# Minibinder substitutions against a DUF4398 domain-containing protein

The target was the DUF4398 domain-containing protein from Ectothiorhodosinus mongolicus.

Target sequence: MTAPVQEMSNARQTIQAARDAGAKTHAPEMLEQAEQLLQQASQELEEGDYISARNSALKAKQEAIQARQNALQKKQNE

Starting binder sequence: SREEIREEVRNNVPEKLESLRKVVARAAERLREAGEPSGEEVQQVLSDALAAAGNVLADLGDKLREAREKLEALQ

Co-folded model of the target and the binder:
């Protein structure tokens, strides 16, 4: 099993996109959960647990997508 | 405050340096335990170590960017 480089990078980029959309203000709990999942993925990667790291990164990406979508909806309603 | 943000940055750098040390140590351990690893096995250990180290640096970059944003919000 190889290190999940692409999944980590994708999760990080998606979290940044959520921040750019205003998730710190409009979806802070989802953004925080995504950041915690990425931090968990980073720890698992450092320990060599690549299966868990990949799964945590994919979950982080999913949570960040949701945070971004919620932030964009709230900005449109303003 | 600015002092709280500076303290957070001051703590994050040593933490990430320790993470890097652990990444290197794990790579060295894998090579020692392999005994006579093939060239392909050596490349895999090094590739994994570079991926983990790159991620540690990306984590640190995220923390520094967040600190910069907090400082700008205080303006």
């Amino acid at each position: 099993m190889t290190a999940p480089v692409q999944e980590m990078s994708n999760a990080r980029q998606t979290i940044q996109a959520a921040r750019d959309a205003g998730a710190k203000t409009h979806a802070p709990e989802m953004l925080e959960q995504a950041e915690q999942l990425l931090q968990q993925a980073s720890q698992e990667l450092e320990e060599g647990d690549y299966i868990s790291a990949r799964n945590s990164a994919l979950k982080a990406k999913q949570e960040a997508i949701q945070a971004r979508q919620n932030a964009l909806q709230k900005k449109q309603n303003e | 405050s600015r002092e709280e943000i500076r303290e957070e940055v001051r703590n994050n750098v040593p933490e990430k340096l320790e993470s890097l040390r652990k990444v290197v140590a794990r790579a060295a351990e894998r090579l020692r335990e392999a005994g006579e690893p093939s060239g392909e096995e050596v490349q895999q250990v090094l590739s994994d170590a570079l991926a983990a180290a790159g991620n540690v640096l990306a984590d640190l970059g995220d923390k520094l960017r967040e600190a910069r944003e907090k400082l700008e919000a205080l303006q």

All structures and all gains or losses in binding described here were computed, and none was checked by experiment.

## R26M, D62A and E66I

The first candidate combined R26M, D62A and E66I, and came out far behind the starting design in the prediction. Binder R26, in helix 1, had rested against target E47. In helix 2, D62 had formed a salt bridge with target R12, and E66 another with target R19. The candidate could not be placed reliably on the target. Losing charges that complemented this polar surface was a plausible cause, although no substitution could be singled out.

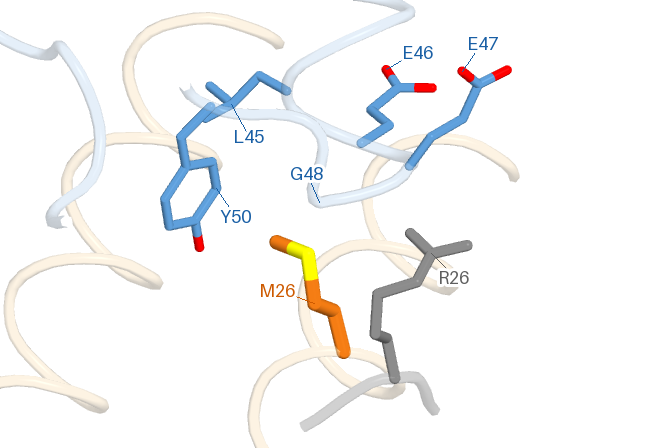
R26M near target E46, E47 and Y50, with the old side chain gray, the new one orange and target residues blue. Each close-up shows one of several predicted models, with close polar atoms joined by dashes; some don't hold up in repeat predictions, and the text doesn't count them.

## R26Y, D62Y and E66N

With R26Y, D62Y and E66N, the modelled interaction got much weaker. No dependable pose emerged. Neither tyrosine nor asparagine carries the negative charge that binder D62 and E66 had offered to target R12 and R19, and the aromatic ring at 26 lacked arginine's attraction to the acidic patch around target E47.

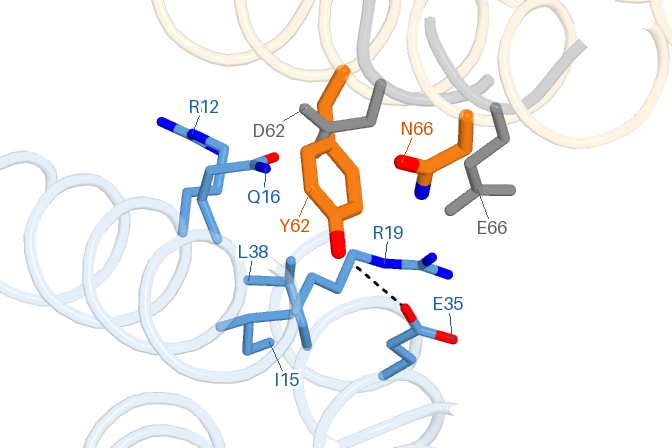
D62Y and E66N with target R12, Q16, R19 and E35.

## Q44L

Q44L ranked worse than the starting design. The glutamine, in binder helix 2, had only grazed target T2, and leucine made no lasting contact. An exposed hydrophobic group may have been unfavorable here, but so small a contact change explained little.

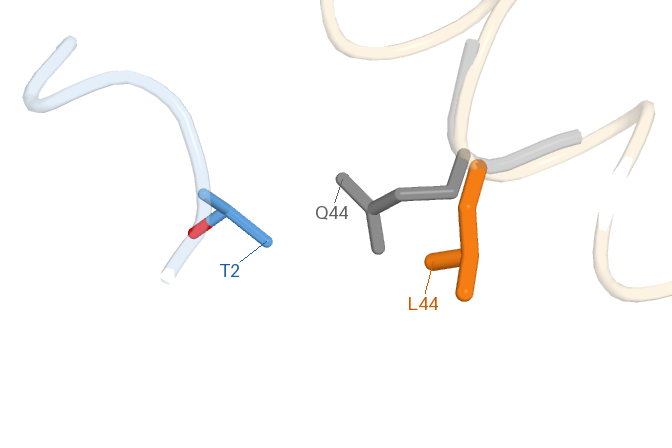
Q44L beside target T2.

## R26Y

On its own, R26Y was predicted to be highly damaging. Binder R26 had lain against target E47, whereas the tyrosine candidate had no trustworthy placement. The long, positive side chain probably suited this acidic helix end better than a rigid ring did. This substitution alone could therefore have accounted for the result of the earlier combination that contained it.

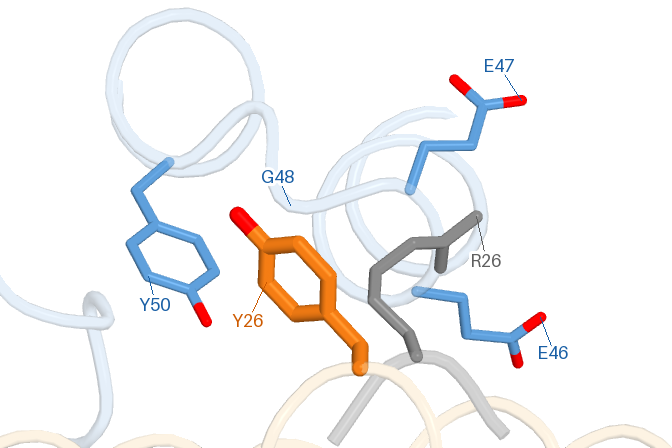
R26Y with target E46, E47, G48 and Y50.

## N55H

N55H was far inferior to the starting design by the score. In the middle of binder helix 2, N55 had hydrogen-bonded to target R12 and S42 while touching L45. With histidine, the binding mode became uncertain. Asparagine's compact amide can donate and accept hydrogen bonds at once, and the larger ring presumably could not reproduce that geometry.

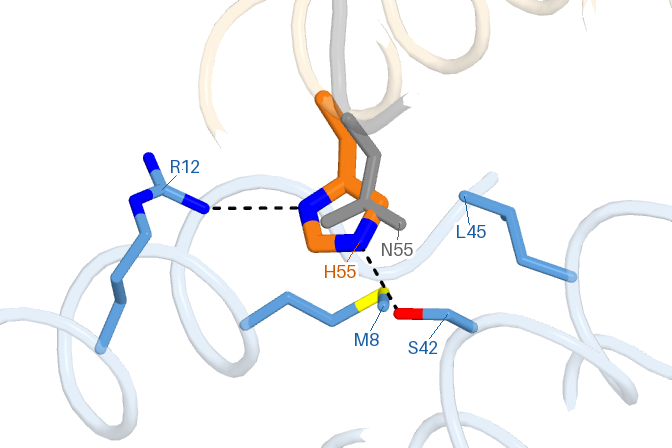
N55H among target M8, R12, S42 and L45.

## A51P, A58P and E66Q

The candidate with A51P, A58P and E66Q ranked far worse and yielded no reliable complex. All these positions lay in binder helix 2. A51 had brushed target A3, V5 and L45, and A58 had sat against target R12. Proline lacks the backbone NH that a helix needs, so distortion was a likely cause. E66Q also removed the charge paired with target R19.

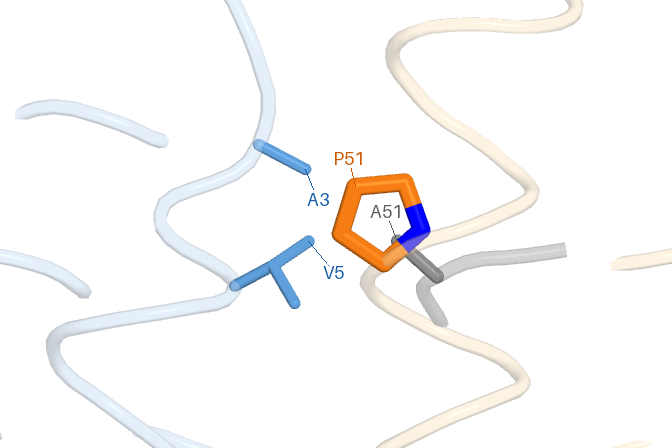
A51P near target A3 and V5, with the candidate superimposed on the earlier design's pose.

## S19R

S19R came out ahead in the prediction and became the best design so far. In binder helix 1, serine's hydrogen bond to target E46 gave way to a salt bridge. Arginine's reach and charge probably suited this glutamate, especially with the negative binder D59 nearby.

Other contacts shifted too. Binder A52 took over from V56 in touching target E46, binder D59 lost its hydrogen bond to target S42, and binder E69 came close to the like-charged target D20.

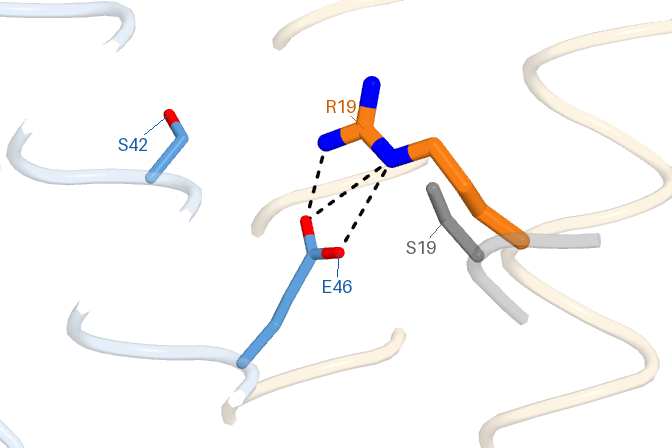
S19R with target S42 and E46.

## V24A and Q44E

Adding V24A and Q44E made the modelled interaction stronger, and both were carried forward. Neither binder position, 24 in helix 1 or 44 in helix 2, had a persistent target contact before or after, so the contacts did not explain the gain. Alanine favors helices more than valine does, which may have helped, but the substitutions were not tested separately.

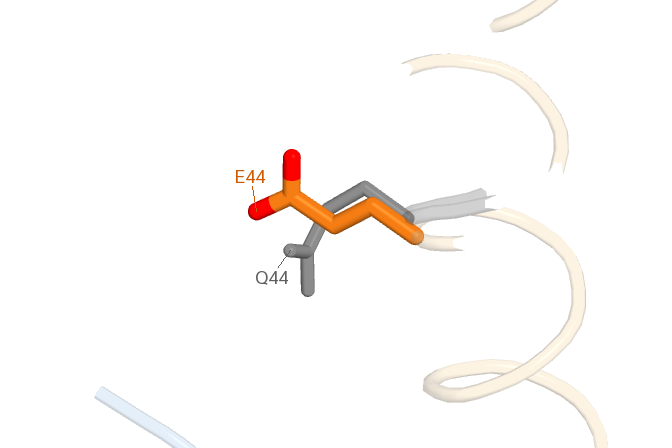
Q44E, with no target residue near enough to be drawn.

## R19F, A51E and D59R

Together, R19F, A51E and D59R fell far behind the best design so far in the prediction, and no convincing pose remained. Phenylalanine could not replace the salt bridge from binder R19 to target E46. D59R, in helix 2, put a positive charge where aspartate had paired with target R12, and A51E brought a charge toward the hydrophobic target V5 and L45. Any of these could have contributed.

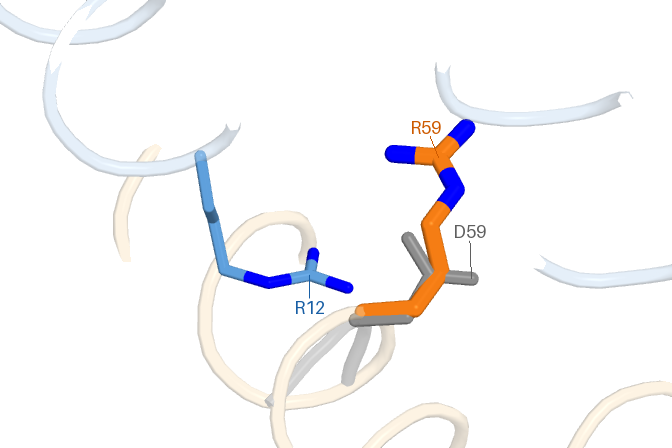
D59R beside target R12, with the candidate overlaid on the earlier design's pose.

## S47D and G54I

The pair S47D and G54I was inferior by the score. These positions in binder helix 2 had no sustained target contact in either design. Elsewhere, binder N55 gained a hydrogen bond to the backbone of target S42, while binder A52 lost touch with target E46. This suggested a small shift of the helix but left the cause of the decline unclear.

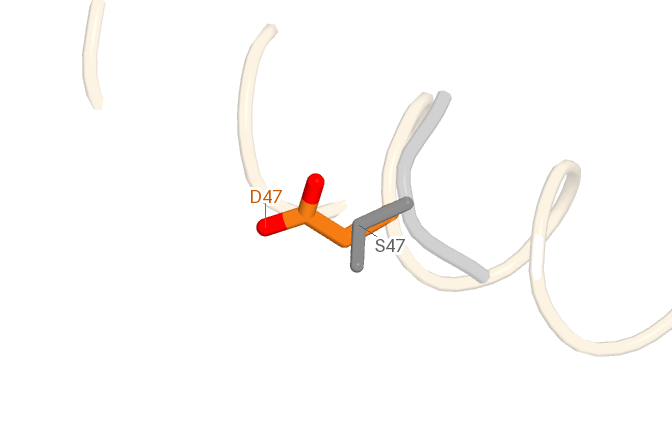
S47D, with no target residue within drawing range.

## R19N

R19N ranked far worse than the best design so far. Where binder R19 had formed a salt bridge with target E46, the shorter, neutral asparagine hardly reached it. Binder A52 also lost its contact with E46. This single substitution supported the idea that length and positive charge mattered at position 19.

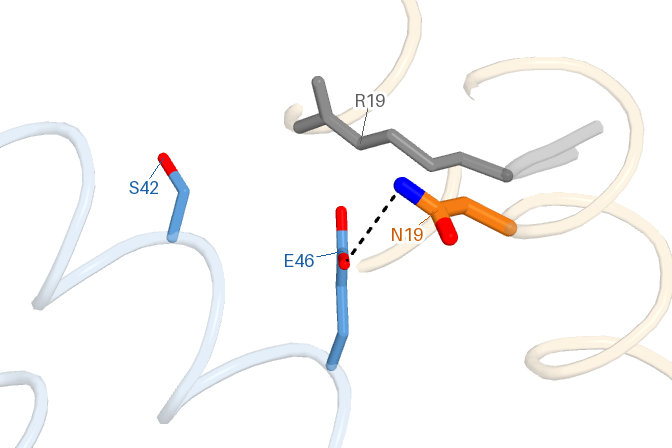
R19N with target S42 and E46.

## A51P and N55E

A51P with N55E was predicted to be very damaging, and the binder's position could not be established. Binder N55 had been hydrogen-bonding to target R12, S42 and E46. Glutamate is longer, cannot donate hydrogen bonds when charged and might have been repelled by E46. The proline, a turn earlier, may equally have disrupted helix 2.

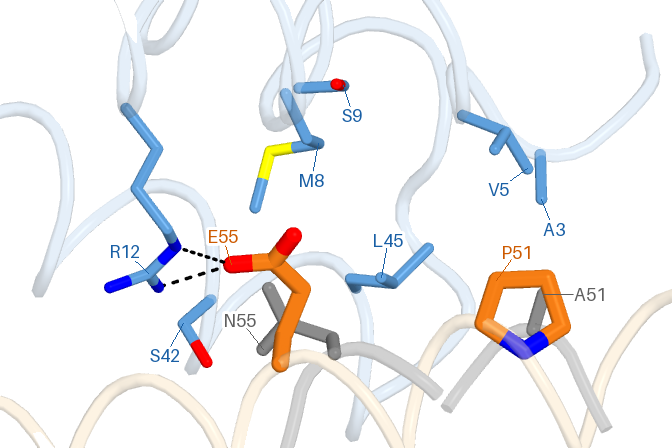
N55E and A51P near target V5, M8, R12, S42 and L45.

## N12D, A52M and E66D

The combination of N12D, A52M and E66D was predicted to be advantageous and became the best design so far. In binder helix 2, A52 had touched only target E46, whereas methionine also lay against L45 and Y50. Its flexible, nonpolar chain seemed well suited to covering that patch.

Binder E66 had by then kept only a faint contact with target R19, and the shorter aspartate restored the salt bridge. Binder position 12, in helix 1, made no regular target contact with either side chain. The gain could not be divided among the substitutions.

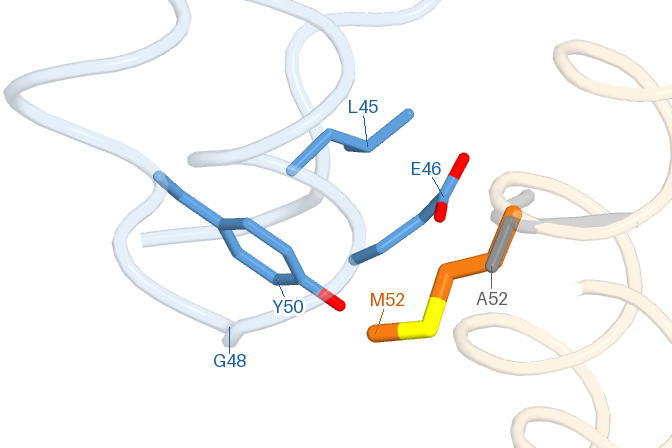
A52M with target L45, E46, G48 and Y50.

## M52A and G54R

With M52A and G54R, the modelled interaction got weaker. Returning binder position 52 to alanine gave up the contacts with target L45 and Y50 and left only E46. Binder R26 also lost a hydrogen bond that it had been making to the backbone of target E46. The new R54 reached target V5, but evidently did not compensate. The result was consistent with a useful role for methionine, although G54R may have carried its own cost.

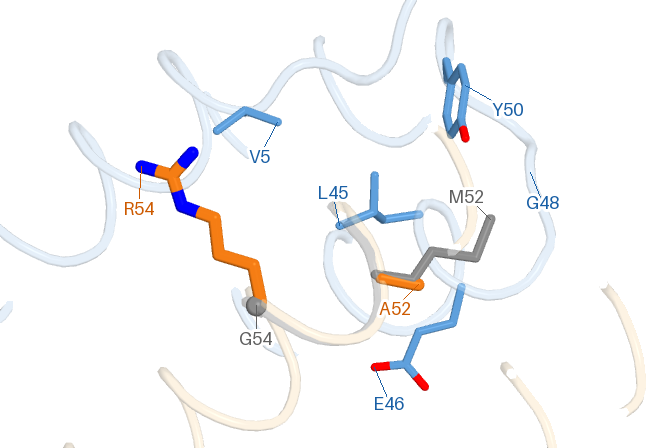
M52A and G54R with target V5, L45, E46 and Y50.

## R26L, N55Y and A58L

The candidate carrying R26L, N55Y and A58L came out far behind in the prediction, without a credible pose. Leucine could not supply the side-chain hydrogen bond from binder R26 to the backbone of target E46. The other substitutions added bulk where binder N55 and A58 had fitted closely against target R12, so crowding was another possible cause.

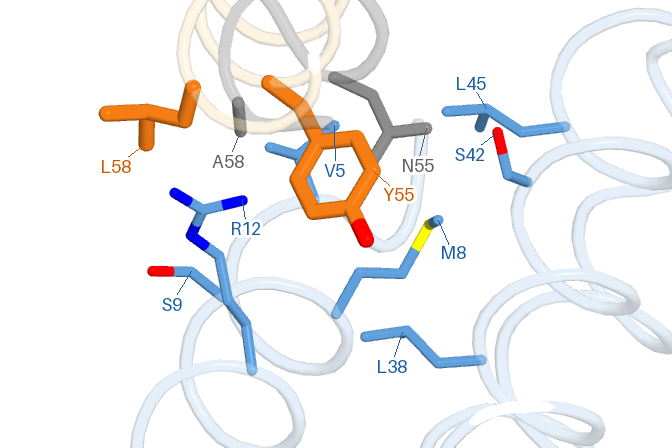
N55Y and A58L near target M8, R12, L38, S42 and L45.

## R19L and D62E

R19L and D62E together ranked far worse, leaving the docking uncertain. Leucine removed the charge with which binder R19 had engaged target E46. D62E kept its charge but lengthened a side chain that had both lain against target R12 and formed a salt bridge with it. The earlier R19N result made R19L the likelier cause, without clearing D62E.

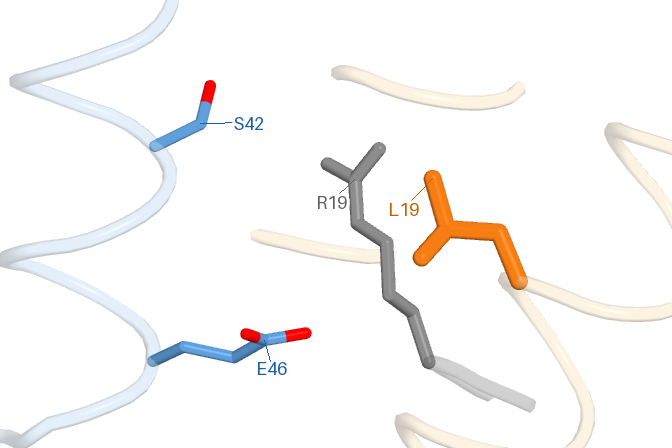
R19L with target S42 and E46.

## M52R and D59S

The modelled interaction became much weaker with M52R and D59S, and no reliable arrangement was found. Arginine introduced a charge where binder M52 had covered target L45, E46 and Y50. Serine could not maintain the salt bridge from binder D59 to target R12. The candidate thus disturbed both nonpolar packing and charge pairing, and either may have mattered.

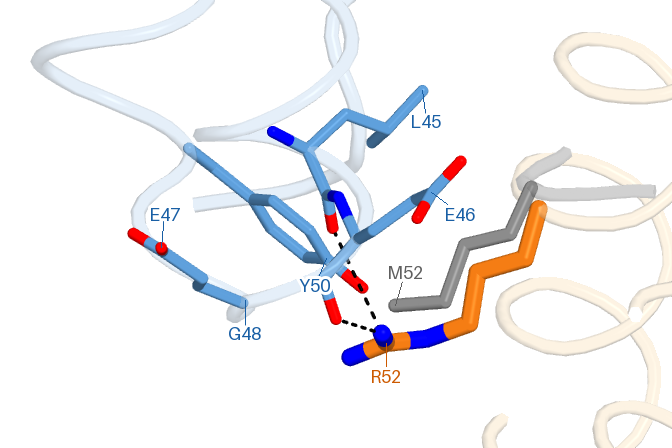
M52R among target L45, E46, E47 and Y50.

## R19Q and D66Y

R19Q with D66Y was far inferior by the score and gave no well-supported pose. Binder R19 had paired with target E46, and binder D66 with target R19. Neutral replacements could form neither salt bridge. Glutamine is longer than asparagine, so the result hinted that reach without charge was insufficient at binder position 19, though D66Y confounded that reading.

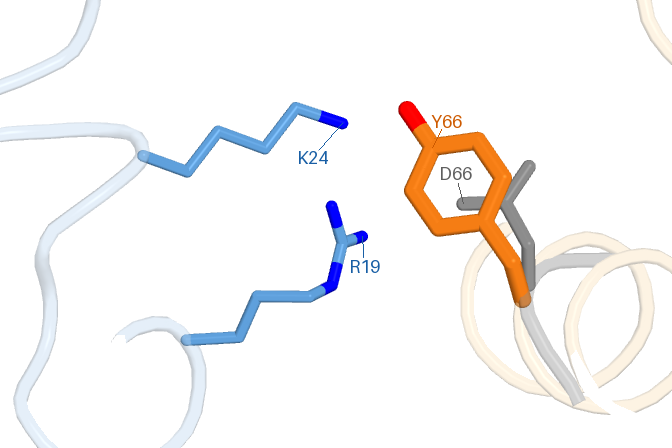
D66Y near target R19 and K24, with the candidate superimposed on the earlier design's pose.

## A51S and N55H

A51S and N55H were predicted to be strongly damaging, with the binding mode left unresolved. Serine added a hydroxyl where binder A51 had lightly touched target A3, V5 and L45. Histidine again replaced the amide that had linked target R12 and S42. Because N55H alone had also ranked far worse, little could be concluded about A51S.

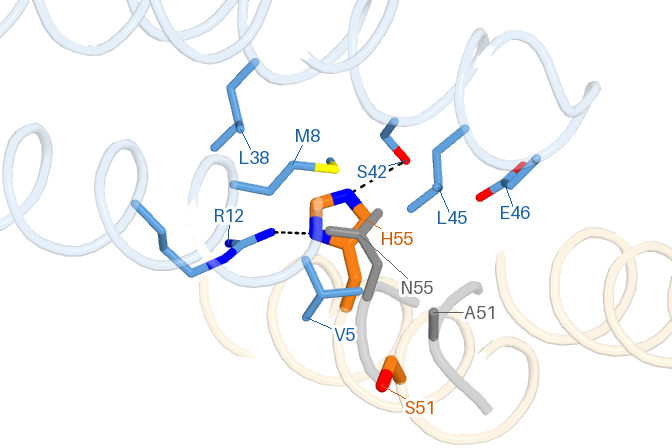
N55H and A51S near target V5, R12, S42, L45 and E46.

## The final design

The best design overall carried N12D, S19R, V24A, Q44E, A52M and E66D. It ranked far better than the starting design, and its interface was predicted with confidence.

Final binder sequence: SREEIREEVRNDVPEKLERLRKVAARAAERLREAGEPSGEEVQEVLSDALAMAGNVLADLGDKLRDAREKLEALQ

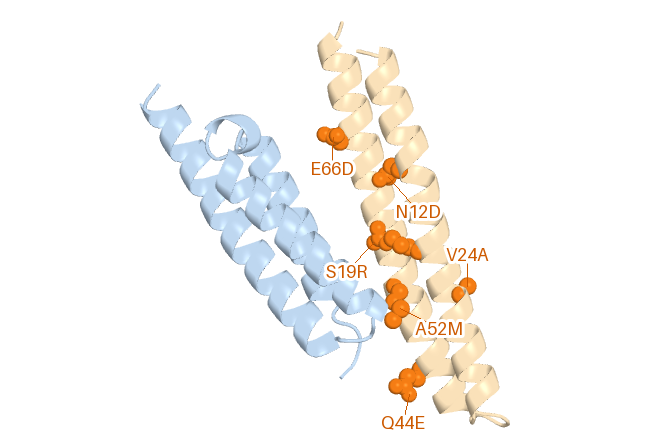
The final complex, with the target pale blue, the binder pale orange and the side chains that differ from the start as orange spheres.

## What the predictions favored

The predictions favored a binder that matched the target's charges. From helix 1, they preferred arginine at 19 for a salt bridge to target E46, and arginine at 26, which hydrogen-bonded to the E46 backbone. From helix 2, they favored aspartates at 59 and 62 facing target R12 and at 66 facing target R19, although these positions were only varied in combinations.

In the middle of the interface, the preferred residues were a compact asparagine at binder position 55, linking target R12 and S42, a small alanine at 58 against R12, and a flexible, nonpolar methionine at 52 over target L45, E46 and Y50. Binder D48 also hydrogen-bonded to target Y50 but was never varied.

The predictions argued against removing or reversing the paired charges, enlarging position 55 and putting proline in helix 2. Candidates with larger side chains at 51, 54 or 58, or with leucine at 44, also ranked worse. The evidence was clearest at 19, 26 and 55, where single substitutions were enough to make the modelled interaction much weaker.